# Mutating a minibinder against a peptidoglycan-binding domain protein

The target is a peptidoglycan-binding domain-containing protein from Streptomycetaceae: VPFPGVPGNGTTGGHAPAPPPDLPPDPPPAAPTTTAAPTTKPAPPPATTPAWKRCTYYSGTALTRFGQKNSRVKEVQCILRARGYNIGPAGVDGDFGADTLTEVKKFQSAHHLTVDGEVGTQTWSELRS

The starting design is a 72-residue minibinder: QLEELKESDDPNFEKKTADTMKKNPEDFKDFKQIKISKNKSLFKFKTVNGRTEYYLLIKDKKGKWKMYLYTQ

Backbone model:
Amino acid sequence: VPFPGVPGNGTTGGHAPAPPPDLPPDPPPAAPTTTAAPTTKPAPPPATTPAWKRCTYYSGTALTRFGQKNSRVKEVQCILRARGYNIGPAGVDGDFGADTLTEVKKFQSAHHLTVDGEVGTQTWSELRS
Amino acid sequence: QLEELKESDDPNFEKKTADTMKKNPEDFKDFKQIKISKNKSLFKFKTVNGRTEYYLLIKDKKGKWKMYLYTQ
Repeated sequence: VPFPGVPGNGTTGGHAPAPPPDLPPDPPPAAPTTTAAPTTKPAPPPATTPAWKRCTYYSGTALTRFGQKNSRVKEVQCILRARGYNIGPAGVDGDFGADTLTEVKKFQSAHHLTVDGEVGTQTWSELRS
Repeated sequence: QLEELKESDDPNFEKKTADTMKKNPEDFKDFKQIKISKNKSLFKFKTVNGRTEYYLLIKDKKGKWKMYLYTQ
């Protein structure tokens, strides 16, 4: 459909964006969730140890979702696996595919979150509770 | 704005991604692939929350696919 007014004017809006778009800063692969133990303490019961404390791929709360491949996805996968979810045969590969999507939704449902398959601030908080 | 989500050396990455979205219609509602060129596709779908999302897939000269999310 021709553009009304000046022909060809304003028609150069392309859909092909440049290949290197901005990424949110990825955290270091071993974000320091300080697991450095205090000097001495009694062994805690295993049932009270937060599942995510052994996962140190990422300590922030940036939105983590289908299609991403990064250390944030590794953290989601690691925590879900620690909580007994079946993240699929690829394990903690940092690739947010269909298996990770399914398990995030199961986690969200079980914890009465919005079941959208996206790990935002509320889901991060619950993963680390 | 564009956020890079991942890259892949799999020459079938575009098709495998499309197949995943077709096989999971609850998560990728109203999925539509808009082929812009042999090396560029736009994937459109609605999330569970009803938000329309666009993923741009671009294959570079080396055959490596990159996938981006359009953000507003």

The site centres on a target loop running from R65 to K69, which offers a positive charge at R65, an aromatic ring at F66 and backbone groups for hydrogen bonding. Target L101 and K105 contribute from a helix, and the acidic D95, D116 and E118 from loops. All structures and binding outcomes here are a model's in silico predictions, not measurements.

Variant 1. L2V+F28D changes binder L2, in the first strand without steady target contact, and loop residue F28, which rests against target F66 and L101. The computed result is far weaker binding than the starting design, which is kept. No reliable pose emerges. A charge in that hydrophobic patch is a likely cause, although the two mutations are not separated.

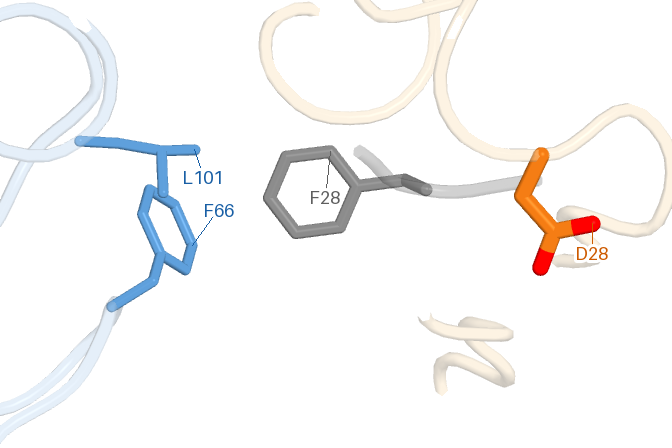
F28D beside target F66 and L101, with the old side chain gray, the new one orange and target residues blue. Each close-up shows one of several predicted models, with close polar atoms joined by dashes; the text counts only contacts that most of the models share.

Variant 2. L56A+Y68D alters the binder's fourth and fifth strands, at positions with no steady target contact. Per the model, binding drops sharply relative to the starting design, and the binder cannot be placed with confidence. Lost contacts do not explain this; these large side chains may support the binder's own fold.

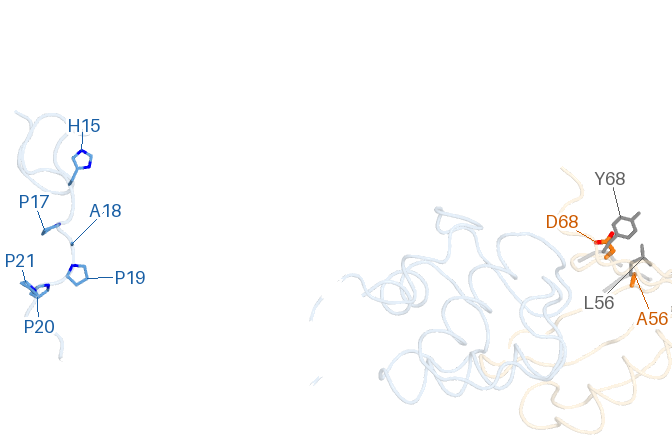
L56A+Y68D, shown with target H15 and P17 through P21.

Variant 3. F28Y adds a hydroxyl to the binder ring that meets target F66 and L101. This variant is predicted to bind far worse than the starting design. It has no dependable pose to inspect, but a polar group may be costly to bury between these nonpolar residues.

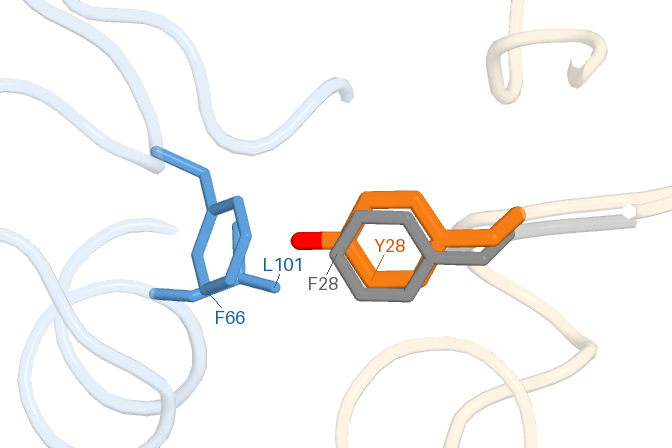
F28Y with target F66 and L101.

Variant 4. E26D+L69W shortens a binder loop residue lacking steady target contact and enlarges a fifth-strand residue that only grazes target R65. Here, predicted binding gets much better, making this the best design so far, and both mutations carry forward. In a shifted pose, binder W69 lies against target L63 and R65, while D26 has no steady partner. The broad indole plausibly suits both leucine and the flat end of arginine, but neither mutation is tested alone.

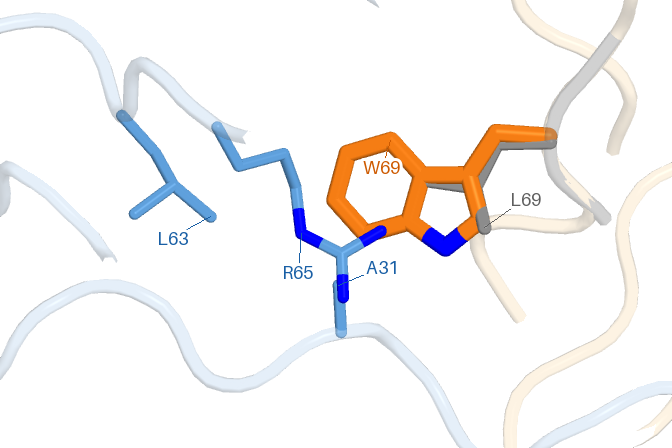
L69W with target A31, L63 and R65.

Variant 5. E3Q+L5I changes the binder's first strand, where E3 forms a salt bridge with target R72, and L5 touches target G67 and Q68 and shares a backbone hydrogen bond with K69. Predicted affinity decreases greatly from the best design so far. The pose moves, both positions disengage, and binder W69 leaves target L63. Either the lost charge or isoleucine's branching near the backbone could be responsible.

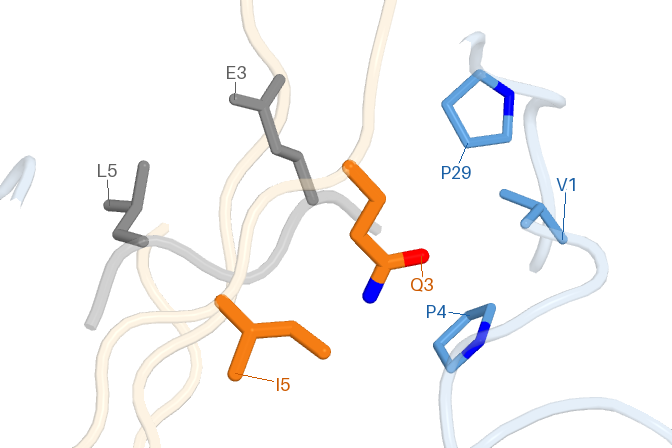
E3Q+L5I, shown with target V1, P4 and P29.

Variant 6. V48G removes a binder loop side chain that sits against target D116. If you make this mutation, expected binding falls far below the best design so far. The model finds no convincing pose. Glycine gives up the packing surface and adds flexibility, so it may also loosen the loop.

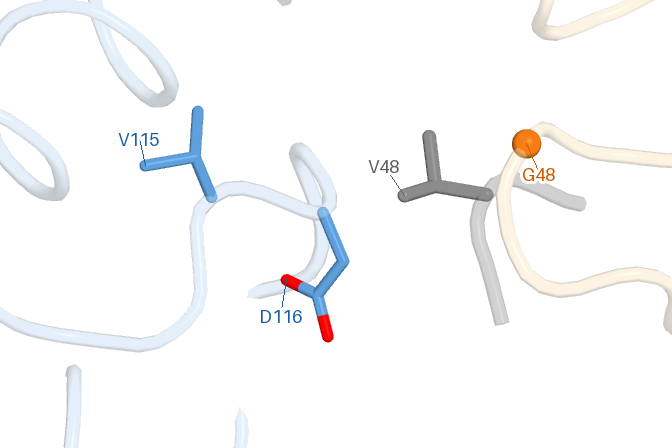
V48G with target V115 and D116.

Variant 7. E53Y replaces a glutamate in the binder's fourth strand that pairs with target R65 but lies near the like-charged target E118. Computed binding is much weaker than for the best design so far, with no trustworthy pose. The salt bridge probably matters more than any relief from repulsion.

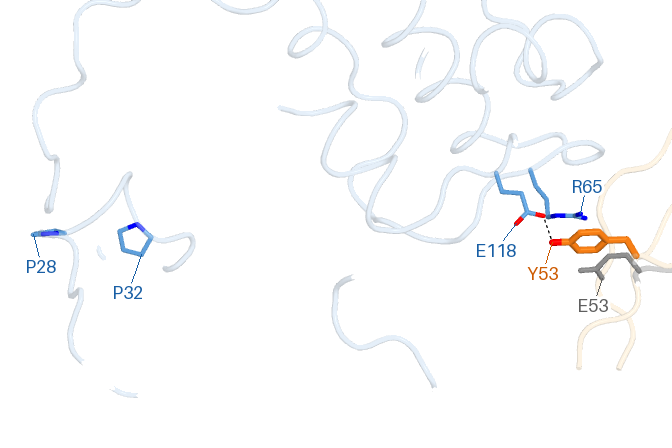
E53Y with target P28, P32, R65 and E118.

Variant 8. M21L+D27S changes binder M21, on the first helix against target F66, and loop residue D27, which touches target L101 and forms a salt bridge with K105. Per the model, binding moves downward from the best design so far. Binder L21 still meets F66, and S27 hydrogen bonds to the backbone of target D116. The shifted pose adds packing around the binder's helix but loses, among other contacts, binder R51's salt bridge with target E118. The losses may outweigh the gains, though neither mutation can be singled out.

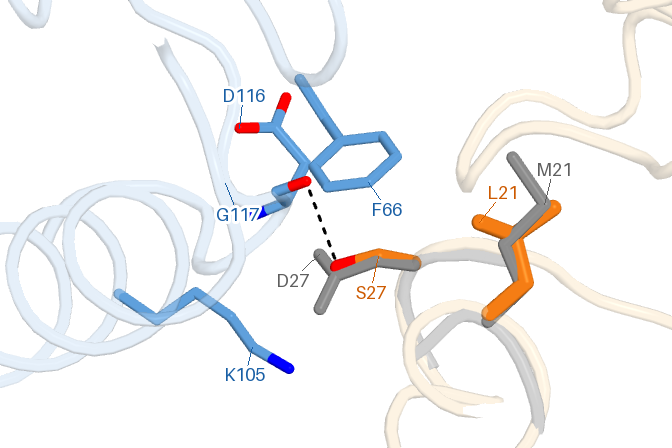
M21L+D27S with target F66, K105, D116 and G117.

Variant 9. L5M alters the binder's first-strand leucine beside target G67, Q68 and K69. This variant is predicted to bind better and becomes the best design so far. M5 keeps the same packing and backbone hydrogen bond, while a shift in pose brings binder E53 snugly against target R65. Flexible, unbranched methionine may let the surfaces settle together.

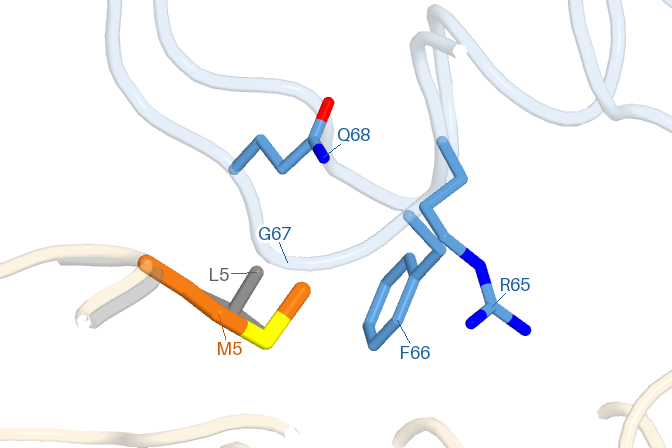
L5M with target R65, F66, G67 and Q68.

Variant 10. Y70F removes a hydroxyl from a fifth-strand binder residue without steady target contact. In this case, modelled binding stays about where it was, and the mutation is not kept. The pose shifts, but F70 also finds no lasting partner, which suggests that the hydroxyl matters little.

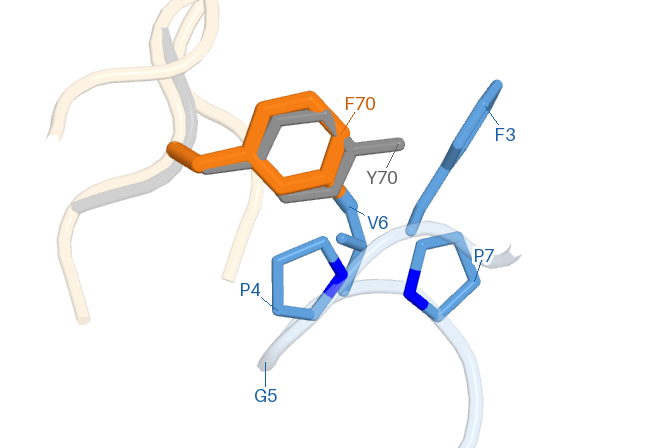
Y70F, shown with target F3 through P7.

Variant 11. M21Q+D27G makes the binder's helix contact with target F66 polar and removes the loop side chain touching target L101 and K105. Predicted affinity decreases steeply from the best design so far, and no reliable pose remains. Poorer cover for F66, a floppier loop, or both could account for it.

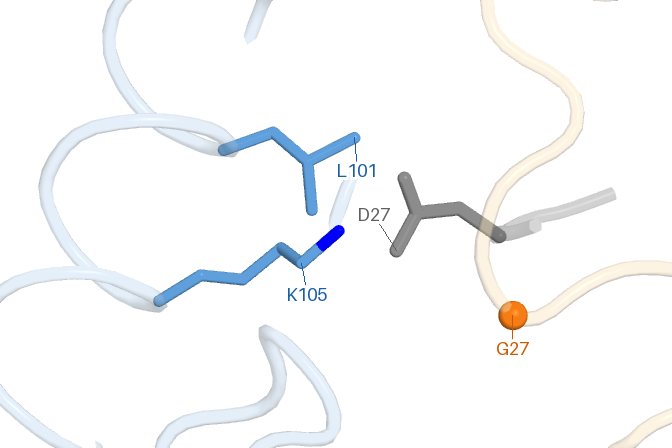
D27G with target L101 and K105.

Variant 12. E3L+E53K changes binder E3, now only brushing target Q68 and R72, and reverses the charge of E53, the partner of target R65. Make these mutations in the best design so far, and predicted binding goes far down. L3 has no steady contact, and K53 puts a positive charge near R65. As the pose moves, binder R51 loses target E118 and binder N49 loses its hydrogen bond to target D116. Together with E53Y, this suggests that position 53 needs its negative charge, though E3L may contribute.

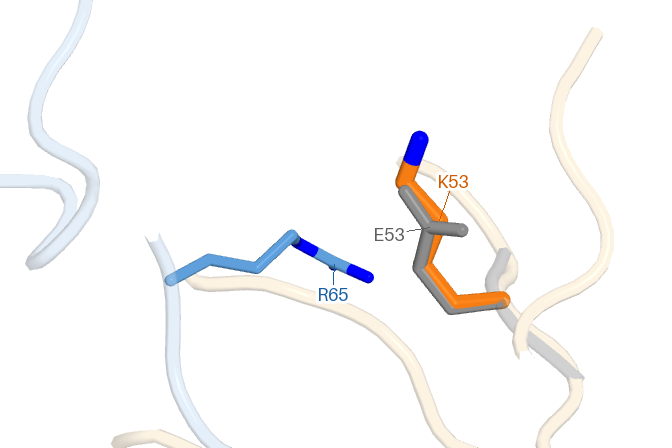
E53K with target R65.

Variant 13. D27Y puts an aromatic ring in place of the binder aspartate that touches target L101 and pairs with K105. The computed outcome is weaker binding than the best design so far. Y27 leans on target K105 and D116, without the salt bridge or the L101 contact. The ring may be too large to nestle against L101.

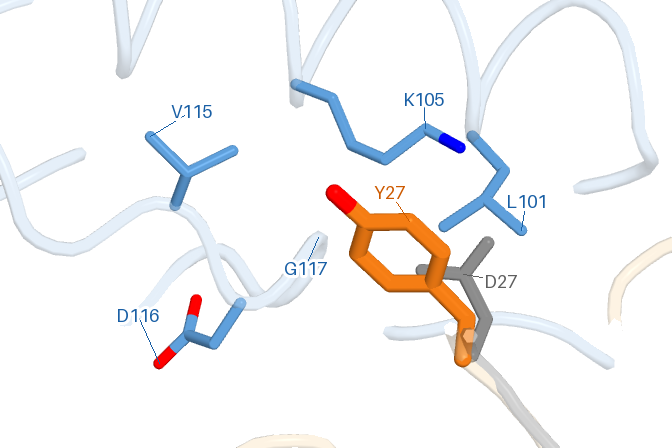
D27Y with target L101, K105 and V115 through G117.

Variant 14. D27V swaps the same binder aspartate, beside target L101 and K105, for a small hydrophobic residue. Per the model, binding moves upward, and D27V joins the best design so far. V27 gives up the salt bridge but contacts both L101 and target D116. In the adjusted pose, binder K6, T17 and T20 gain packing against target D95, F66 and A98 respectively. A compact nonpolar group seems to fit here, and it avoids placing an acid near D116.

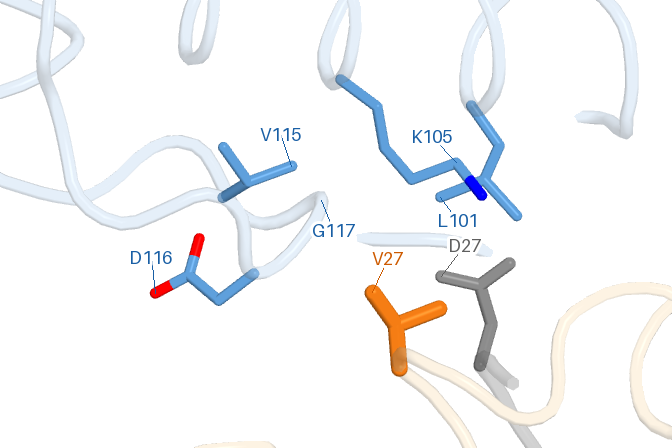
D27V with target L101, K105 and V115 through G117.

Variant 15. N24E+F45V changes binder loop residue N24, which touches target L101 and hydrogen bonds to K105, and third-strand F45, which skims target R65. Predicted affinity decreases greatly from the best design so far. E24 keeps L101 and gains a salt bridge with K105, but V45 has no steady contact, and binder Y55 loses its hydrogen bond to the backbone of target F66. Perhaps F45 helps support that part of the interface, although the pair leaves the cause open.

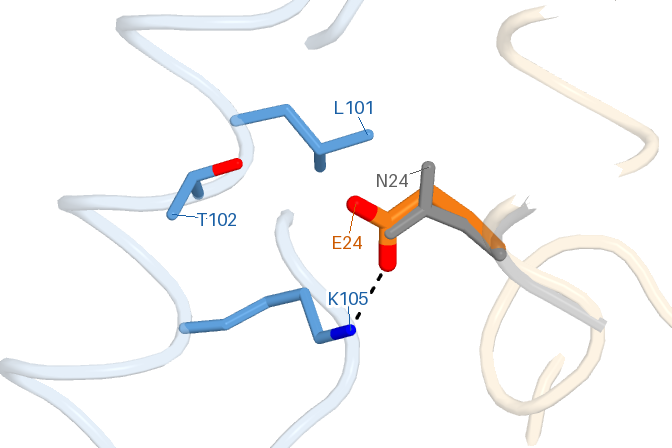
N24E with target L101, T102 and K105.

Variant 16. F28Y again adds a hydroxyl to the binder ring against target F66 and L101, this time next to binder V27. If you make it in the best design so far, expected binding goes down. Y28 keeps both partners, but the pose shifts, V27 leaves L101, and binder K6 loses packing against target D95. Accommodating the hydroxyl may disturb other contacts.

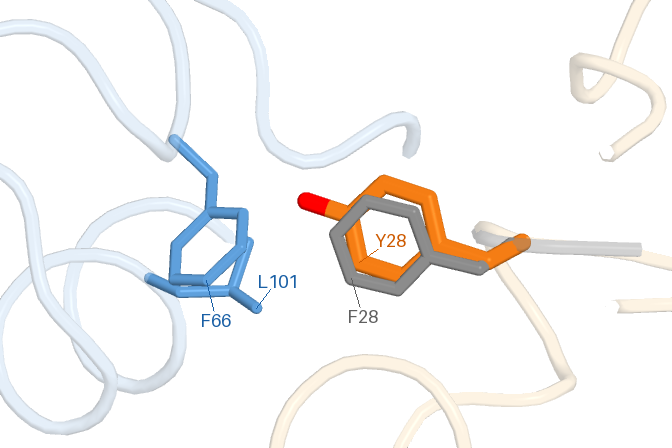
F28Y with target F66 and L101.

Variant 17. Y55P replaces the binder's fourth-strand tyrosine, which lies against target F66 and hydrogen bonds to its backbone. Computed binding is weaker than for the best design so far. P55 makes no steady contact, and binder M5 and W69 lose target G67 and L63 respectively. Proline lacks both the aromatic ring and the hydroxyl, and it may distort the strand.

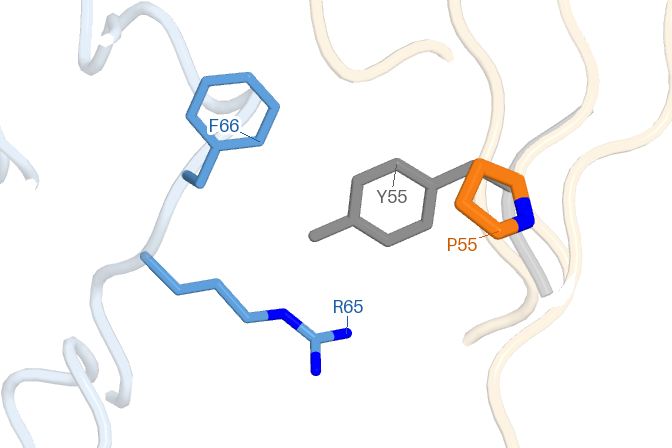
Y55P with target R65 and F66.

The best design overall is variant 14, carrying L5M+E26D+D27V+L69W. It has a confidently modelled interface and is predicted to bind far better than the starting design.

Its sequence is: QLEEMKESDDPNFEKKTADTMKKNPDVFKDFKQIKISKNKSLFKFKTVNGRTEYYLLIKDKKGKWKMYWYTQ

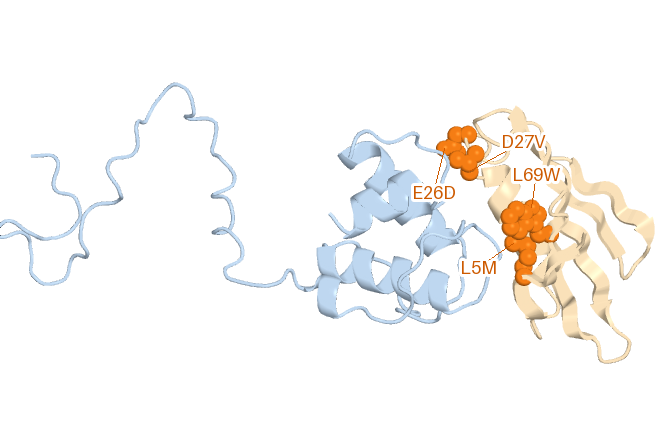
The final complex, with the target pale blue, the binder pale orange and side chains that differ from the start as orange spheres.

The predictions favor a binder that surrounds target F66 and L101 with well-fitted, largely nonpolar side chains. Binder T17, T20, M21, F28 and Y55 gather around F66, while V27 and F28 cover L101. Phenylalanine is preferred to tyrosine at position 28, and compact valine to aspartate or tyrosine at 27. Along the target's central loop, the favored design has flexible methionine at position 5, a hydrogen-bonding tyrosine at 55 and a broad tryptophan at 69, the last tested only together with E26D.

Around this centre, the predictions favor complementary charges, most clearly an acid at binder position 53 facing target R65. Binder K6, D26 and R51 also pair with target D95, K105 and E118 in the final model. The changes to avoid are added polarity at position 28, loss of the acid at 53, glycine at 48 and proline at 55. Shrinking large strand residues also looks risky, even where they hardly touch the target.